Student: The target is ubiquitinyl hydrolase 1 from Adineta steineri: MWDPVSSGSDCSIWDMSQLVDQAIDTLCKIFTEAAETVNDAPLSEFKQNNPSREQSSIIIDLFRIRTESAVTCLEFGTRDANEETTYCLPLSLGNESEVPLNKLVNDFLKEELLDGLYYCSNCQELRSAKQKTSICHPLPPVIIIQLKRFTFDETNEKLNALVEYPLESLKVLNDDNSFYDLVAVSNHTGNLIGGHYTTYAKNDEDKAWYPFDDDRICEITDEKDIVTKNAYILVYVKRM
The starting minibinder is: NDEEDSALALELDNLIFRRNGEIAKKARDEGVPPEKMMKIRLTNRLFEASYIYLMKSGEIRFTLEEVEALLDKIEEHLSQ

The predicted pose of the binder on its target:
């Protein structure tokens, strides 16, 4: 377990689901409050009588990922499935020095034998079982991908694999013809205790990439400089 | 009018890009802790992604005043 005082800053960075939830919640509040303050916005006045939940729902739906986690008992094939809502897609890294993003997505979705025994309520005994996660349709317009670079085990290591993520035309599911384009990358360099956090973002109008480390923004002209070992969050937007 | 829509879209994209950078820089210059900087940067990126989709899909037709109000609120919330 990480020291609470030191880990307050570093543990927060590596608990991406909470960070994503907080960011989305902030956006919902921002949209609601701005709608209430815009001078010549009839919707703002109407929204006072029709709560901001409509605008909050629009923002939440931009990121909502519905998943199904299913465990199948190998004795009789009894399936126990649960649907969940999440707001980012957490992808585990292996020990490879380089790996395509699609392989990580496929690993997230593939059926795996559970590492140990599972209590099957149908058998009322511990059994071998398989687990599979599925992403339910429809995919949200904005997909946030978390690359899980922190091992939370005894080694407490940061994984530095190069994830080869496409800048354009990501296809998340084989049975979905939607394509997604990368618009932002969040980066971290250094170790778990500290380091440097930066962001690369694509300007939608000129399609050029820029680092957001400070206000001196120089275009990133080489794609190899965008796809780095430092990426831990990827933001993809559905192509329309 | 297509020319007016294109000019507005360019103006809004440039405004959002500049203001998000300025918000993050101000927070860094003020010495905001690393975990709060992460929240600021992520919130800014998700705002930009939201804007891109909502504007292009036509679900929301943003005005300059609305985008400025959103950016002011982002700065306000992230300063806390």
């Amino acid at each position: 377990m990480w020291d609470p005082v030191s880990s307050g800053s570093d543990c927060s960075i590596w608990d991406m689901s909470q960070l994503v939830d907080q960011a989305i919640d902030t956006l919902c509040k921002i949209f609601t409050e701005a709608a209430e303050t815009v001078n010549d916005a009839p919707l703002s006045e109407f929204k006072q009588n029709n709560p901001s939940r409509e605008q909050s729902s629009i923002i939440i739906d931009l990121f909502r990922i519905r998943t199904e986690s299913a465990v199948t008992c190998l004795e009789f094939g009894t399936r126990d499935a649960n649907e969940e809502t999440t707001y980012c897609l957490p992808l585990s890294l292996g020990n490879e020095s380089e790996v395509p993003l699609n392989k990580l997505v496929n690993d997230f979705l593939k059926e795996e034998l559970l590492d140990g025994l599972y209590y099957c309520s149908n058998c009322q005994e511990l059994r071998s079982a398989k687990q599979k996660t599925s992403i339910c349709h429809p995919l949200p317009p904005v997909i946030i991908i978390q690359l899980k670079r922190f091992t939370f085990d005894e080694t407490n290591e940061k994984l530095n694999a190069l994830v080869e993520y496409p800048l354009e035309s990501l296809k998340v599911l084989n049975d979905d013809n939607s394509f997604y384009d990368l618009v932002a990358v969040s980066n971290h360099t250094g170790n778990l205790i500290g380091g440097h956090y930066t962001t690369y973002a694509k300007n939608d109008e000129d399609k050029a990439w820029y680092p957001f480390d400070d206000d001196r923004i120089c275009e990133i002209t080489d794609e190899k400089d965008i796809v780095t070992k430092n990426a831990y969050i990827l933001v993809y937007v559905k192509r329309m | 009018n297509d020319e007016e829509d294109s000019a507005l879209a360019l103006e809004l994209d440039n405004l959002i890009f500049r203001r998000n950078g300025e918000i993050a820089k101000k927070a860094r210059d003020e010495g905001v802790p690393p975990e709060k900087m992460m929240k600021i940067r992520l919130t800014n990126r998700l705002f930009e992604a939201s804007y891109i989709y909502l504007m292009k899909s036509g679900e929301i037709r943003f005005t300059l005043e609305e985008v400025e109000a959103l950016l002011d609120k982002i700065e306000e919330h992230l300063s806390q």

Tutor: All structures and binding changes here are computed predictions, not measurements.

Student: The first design changes the binder's Leu10 to Arg, Leu42 to Phe and His77 to Asn. What happens?

Tutor: Leu10 touches target Glu205, Leu42 sits against Leu19, Val20, Ala23 and Ile233, and His77 hydrogen-bonds to Glu33. Predicted binding is essentially unchanged, so the start remains the current lead. Phe42 adds target Ile144 while Asn77 loses the hydrogen bond, perhaps offsetting each other.

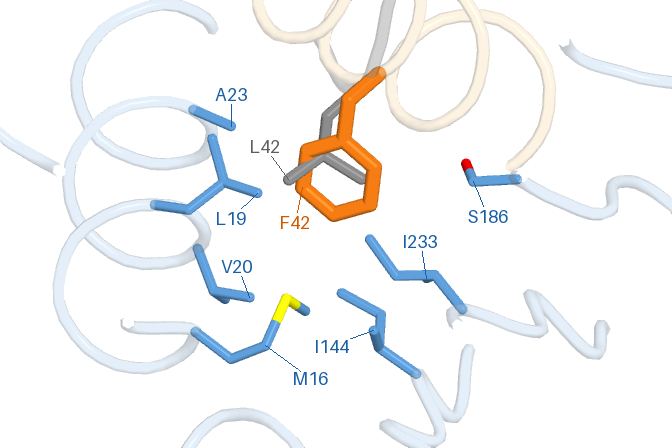
Leu42 to Phe near target Leu19, Val20, Ala23 and Ile144, with the old side chain gray, the new one orange and target residues blue. Only one of the repeated predictions is pictured each time, with dashes for its possible hydrogen bonds; the discussion ignores those that don't recur across predictions.

Student: What about Pro34 to Tyr, Arg41 to His and Ser50 to Phe?

Tutor: Pro34 touches target Tyr197, Arg41 hydrogen-bonds to that residue's backbone, and Ser50 grazes Leu27, Leu62 and Phe63. Predicted binding is much weaker. His41 loses the hydrogen bond, and Phe50 presses against target Phe31, Ile59 and Leu62, where space may be short.

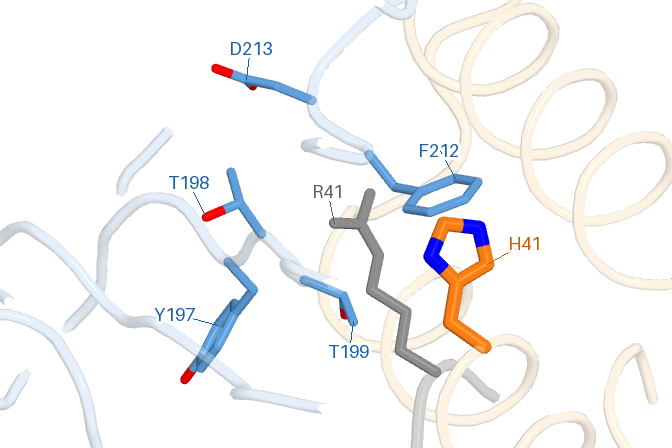
Arg41 to His near target Tyr197, Phe212 and Asp213.

Student: And Phe17 to Met with Gly21 to Ser?

Tutor: Phe17 lies against target Ala201, Asn203, Tyr210 and Phe212, and Gly21 skims Phe212. The pair is predicted to impair binding. Ser21 meets Phe212, but Met17 loses Ala201, suggesting that a flat ring fits this aromatic patch better.

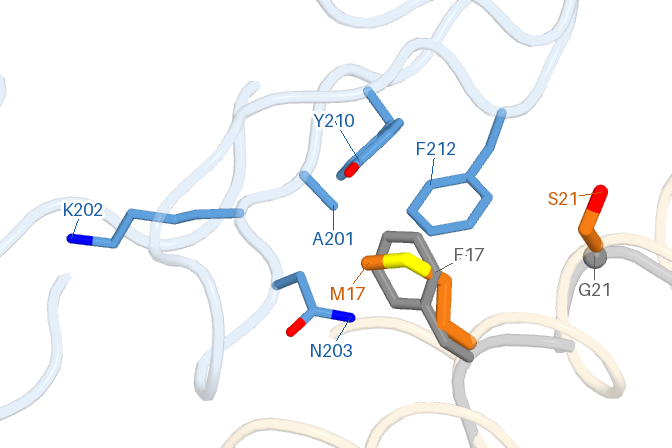
Phe17 to Met and Gly21 to Ser near target Ala201, Tyr210 and Phe212.

Student: How about Ala9 to Tyr, Lys25 to Pro and Leu70 to Asp?

Tutor: Ala9 grazes target Glu205, Lys25 has no stable partner, and Leu70 covers Ile30, Phe31 and Ala34. This design is predicted to destabilize the complex. The binder shifts, and Asp70 retains only Ile30. A charge on that nonpolar surface is probably costly, and proline may distort the first helix.

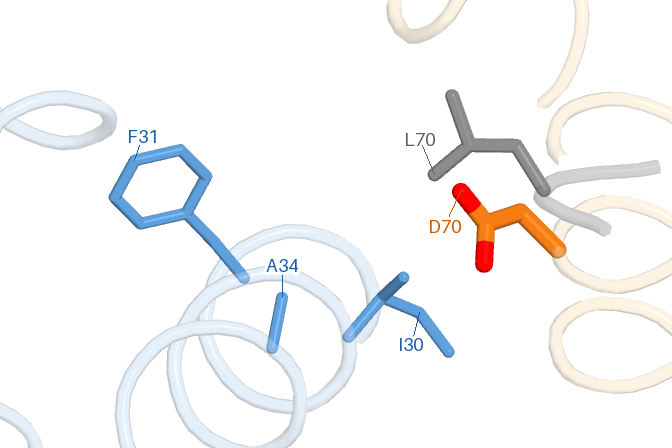
Leu70 to Asp near target Ile30, Phe31 and Ala34.

Student: What do Gly21 to Ser, Met55 to Arg and Ala69 to Val do?

Tutor: Gly21 lightly contacts target Phe212, Met55 has no lasting contact, and Ala69 skims Ala34 and Val38. Predicted binding is stronger, and this becomes the current lead. Ser21 rests on target Phe212, Arg55 forms a salt bridge with Asp204, and Val69 fits against Ala34, Thr37 and Val38. Any could contribute, though Ser21's earlier appearance shows it is no guarantee.

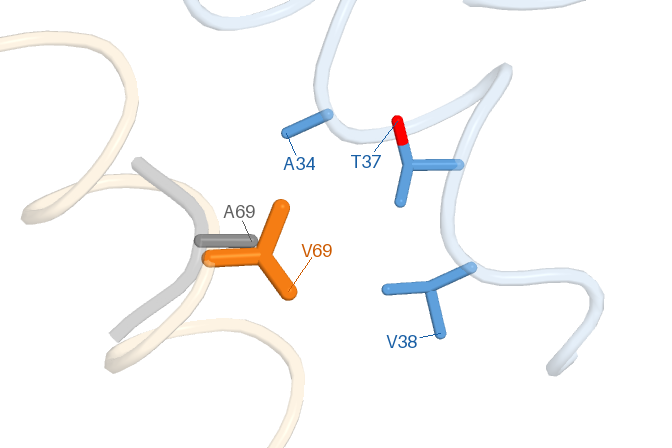
Ala69 to Val near target Ala34, Thr37 and Val38.

Student: From there, what about Ala24 to Arg, Phe47 to Tyr and Val69 to Leu?

Tutor: Ala24 has no regular partner, Phe47 touches target Leu27 and Phe31, and Val69 has the three contacts just described. These mutations are predicted to impair binding. Arg24 reaches target Phe212, but Leu69 loses Val38, and Tyr47 brings a hydroxyl to a greasy patch. Binder Phe17 also loses some packing, so the cause is uncertain.

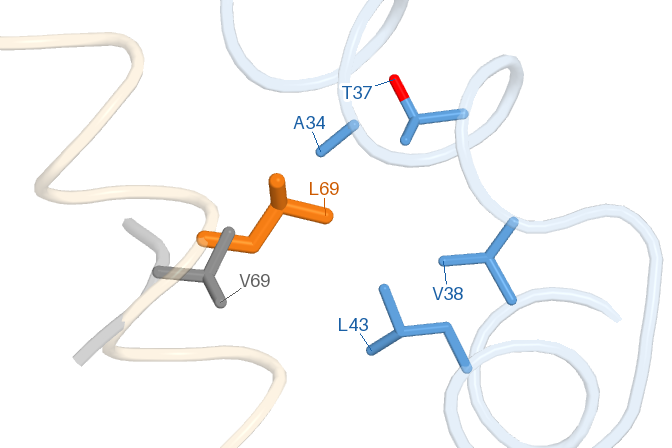
Val69 to Leu near target Ala34, Thr37 and Val38.

Student: And Arg28 to His with Thr43 to Ser?

Tutor: Arg28 hydrogen-bonds to the backbone of target Asp213 and pairs with Asp215, while Thr43 touches Thr26 and Leu27. Predicted binding is weaker. His28 hydrogen-bonds to target Asp214 but loses the salt bridge, and the smaller Ser43 hardly reaches the target. Either loss could matter.

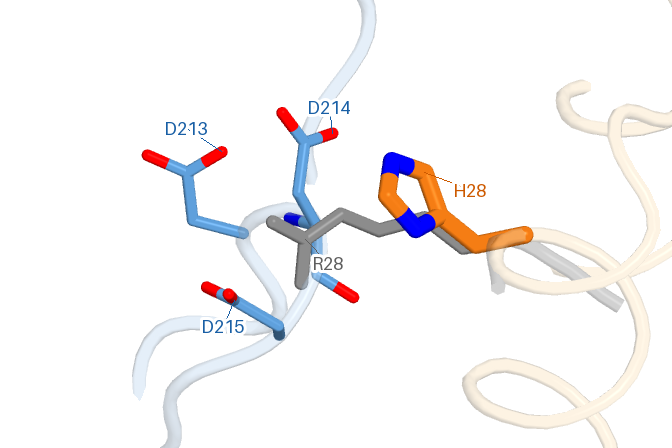
Arg28 to His near target Asp213, Asp214 and Asp215.

Student: What happens with Asp13 to Lys, Leu42 to Phe and Leu54 to Val?

Tutor: Asp13 lies beside the target's acidic Asp204 and Glu205, Leu42 occupies its nonpolar patch, and Leu54 touches Ile58 and Leu62. The design is predicted to destabilize the complex severely. Lys13 gains a salt bridge with target Asp204 and Phe42 keeps the same neighbours, but Val54 loses Ile58 and binder Phe17 loosens. Lost packing may outweigh the charge match.

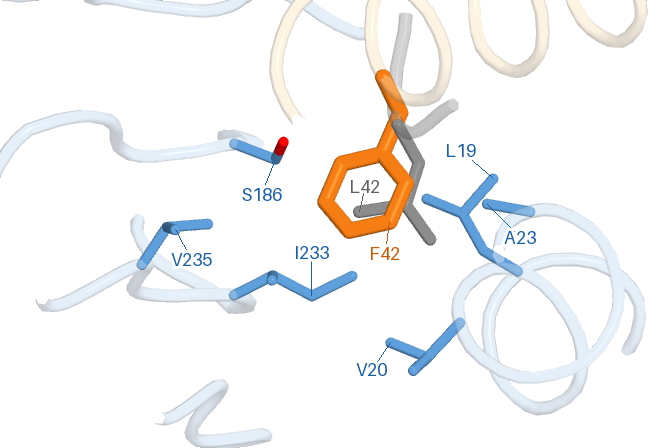
Leu42 to Phe near target Leu19, Val20, Ala23 and Ile233.

Student: How about Arg41 to Tyr and Glu48 to Trp?

Tutor: In the current lead, Arg41 forms a salt bridge with target Asp213, and Glu48 only brushes Ala201. The pair is predicted to improve binding and becomes the current lead. Tyr41 lies against target Tyr197 and Thr199. Trp48 spans Val183, Lys202, Asn203 and Asp204, hydrogen-bonding to the Lys202 backbone. The rings probably cover underused surface, though their contributions cannot be separated.

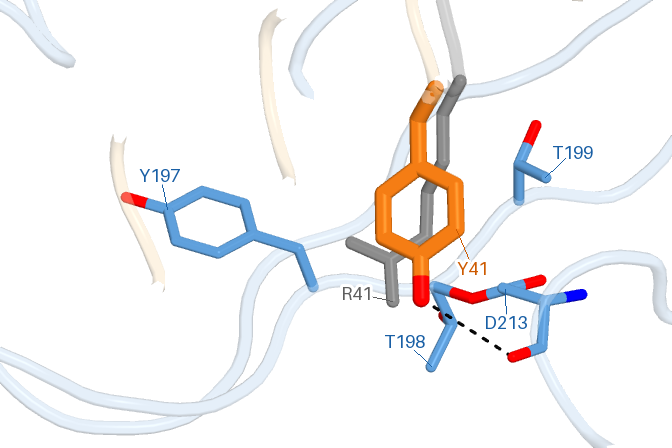
Arg41 to Tyr near target Tyr197, Thr199 and Asp213.

Student: What about Lys25 to Gln, Ile52 to Leu and Ile74 to Leu?

Tutor: Lys25 now pairs with target Asp215, Ile52 touches Asp204, and Ile74 touches Ile30. Predicted binding holds about level, so the current lead stays. Gln25 loses the salt bridge, while both leucines preserve their contacts and Leu52 adds target Val183. These conservative swaps seem tolerated.

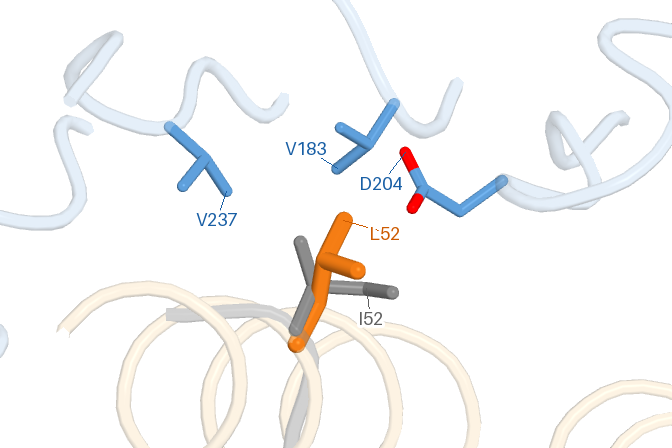
Ile52 to Leu near target Val183 and Asp204.

Student: And Lys25 to Tyr, Thr43 to Ile and Lys56 to Gln?

Tutor: Lys25 has that salt bridge, Thr43 skims target Ala23, Thr26 and Leu27, and Lys56 pairs with Asp204 near the like-charged Lys207. There is little predicted change in binding, and nothing carries forward. Tyr25 hydrogen-bonds to the target's Asp214 backbone, Gln56 to Asp204, and Ile43 meets Ala23 and Thr26. These contacts may compensate for the lost salt bridges.

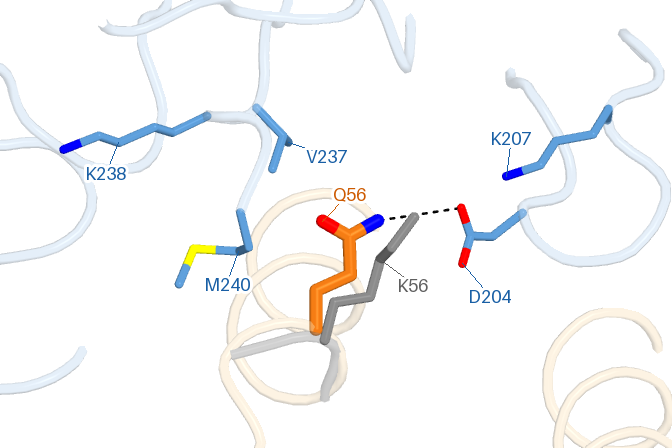
Lys56 to Gln near target Asp204, Lys207 and Met240.

Student: What do Ala49 to Lys and Glu66 to Ser do?

Tutor: Ala49 sits against target Val142, while Glu66 touches Pro42 and hydrogen-bonds to the Leu43 backbone. Predicted binding is far weaker. Lys49 lands against target Val183 and Val237, probably a poor place for a long, charged side chain. Ser66 also loses the hydrogen bond.

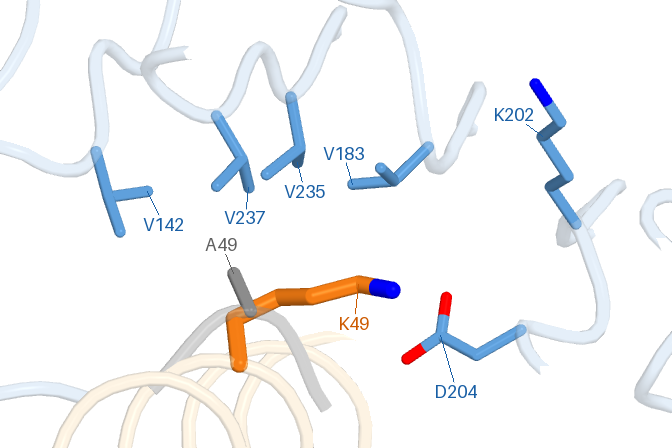
Ala49 to Lys near target Val142, Val183 and Val237.

Student: How about Asn20 to Ala with Leu46 to Val?

Tutor: Asn20 grazes target Phe212, and Leu46 nestles among Phe63, Ile144 and Val235. The mutations are predicted to destabilize the complex. Ala20 touches Phe212, while Val46 trades target Ile144 and Val235 for Ile24 and Leu27. Valine may be too short to reach the strands.

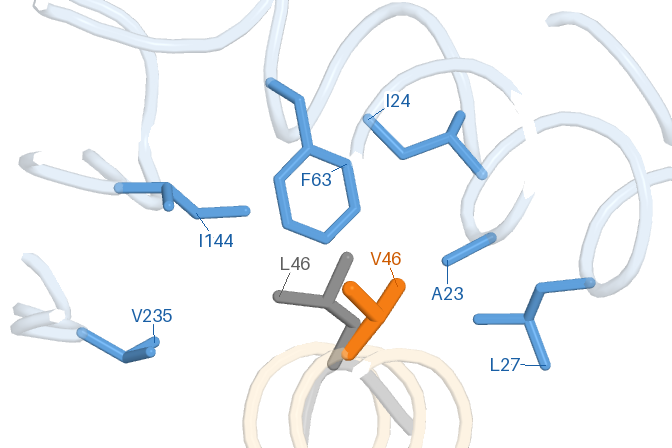
Leu46 to Val near target Leu27, Phe63, Ile144 and Val235.

Student: And Leu54 to Gln with Lys73 to Asp?

Tutor: Leu54 contacts target Phe31 and Leu62, and Lys73 lies along Ile30 and Glu33. Together they are predicted to impair binding greatly. Gln54 loses Phe31 and puts a polar group on a nonpolar surface, while Asp73 probably repels target Glu33.

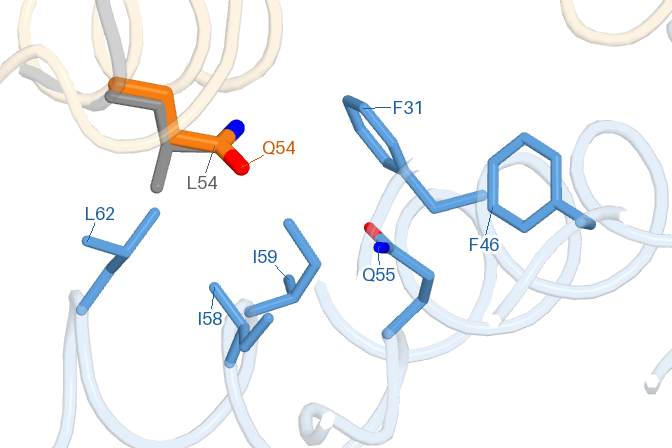
Leu54 to Gln near target Phe31 and Leu62.

Student: What about Arg28 to Glu, Glu65 to Gln and Glu66 to Met?

Tutor: Arg28 hydrogen-bonds to the target's Asp213 backbone, Glu65 skims Val38, and Glu66 holds Pro42 and Leu43. Predicted binding hardly moves, and the current lead stands. Glu28 and Met66 lose their hydrogen bonds, though Met66 keeps its packing and Gln65 changes little. Neither bond looks essential, which casts suspicion on Ser43 and Lys49 in the earlier designs.

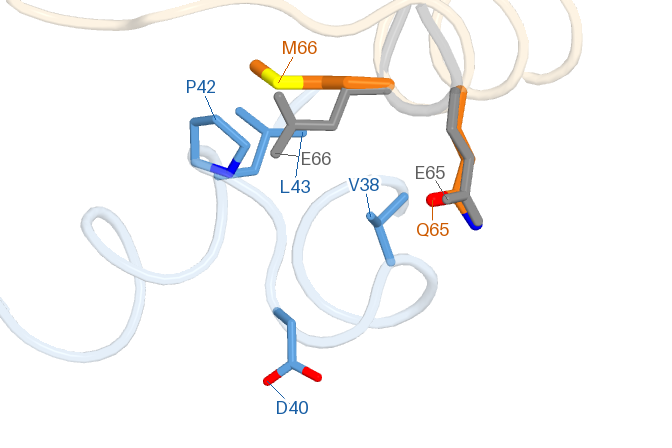
Glu66 to Met and Glu65 to Gln near target Val38, Pro42 and Leu43.

Student: And Leu42 to Phe with Ser57 to Asn?

Tutor: Leu42 touches target Leu19, Val20 and Ala23, and Ser57 brushes Met240. Predicted binding is much weaker. Phe42 adds target Ile233 and Val235, Asn57 still hardly reaches Met240, and the binder shifts. The ring may be wedging it out of position, but Phe42 was tolerated in the first design, so any penalty would depend on context.

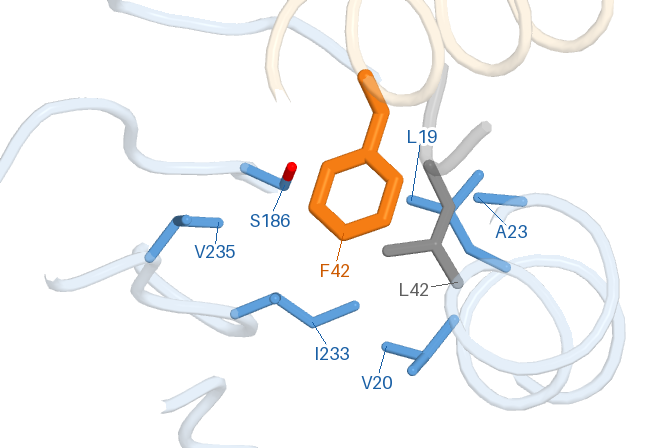
Leu42 to Phe near target Leu19, Ala23, Ile233 and Val235.

Student: Which design is best overall?

Tutor: The one combining Gly21 to Ser, Arg41 to Tyr, Glu48 to Trp, Met55 to Arg and Ala69 to Val. Its interface is confidently modelled, and predicted binding is much stronger than at the start.

Its sequence is: NDEEDSALALELDNLIFRRNSEIAKKARDEGVPPEKMMKIYLTNRLFWASYIYLRKSGEIRFTLEEVEVLLDKIEEHLSQ

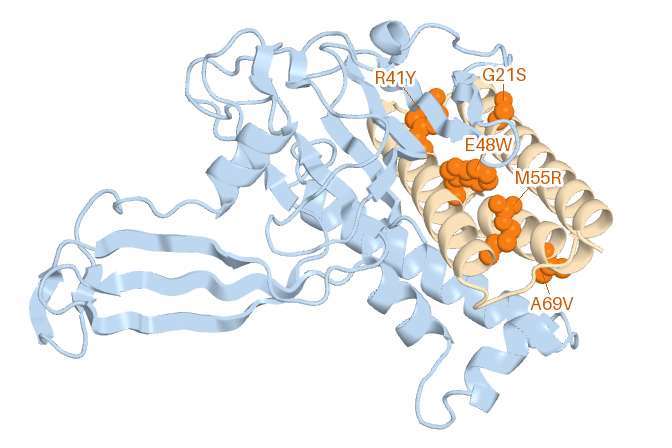
The final complex, with the target pale blue, the binder pale orange and side chains that differ from the start as orange spheres.

Student: So what does this target want from a binder?

Tutor: The predictions favor a nonpolar face on the binder's second helix: leucine at 42, 46 and 54, phenylalanine at 47, and small residues at 49 and 50. Around it, they favor binder Phe17 against target Tyr210 and Phe212, Tyr41 against Tyr197, Trp48 along Lys202 to Asp204, and Arg55 beside Asp204 and Glu205. On the third helix, Val69 and Leu70 suit the target's surface from Ile30 to Val38. Binder positions 25, 52, 56 and 74 seem more forgiving.

Since the mutations came in groups, these preferences are inferences. The predictions argue against charged or polar groups at binder positions 49, 54 and 70, shorter side chains at 46 and 54, extra bulk at 50 and possibly 42, and an acid at 73 facing target Glu33.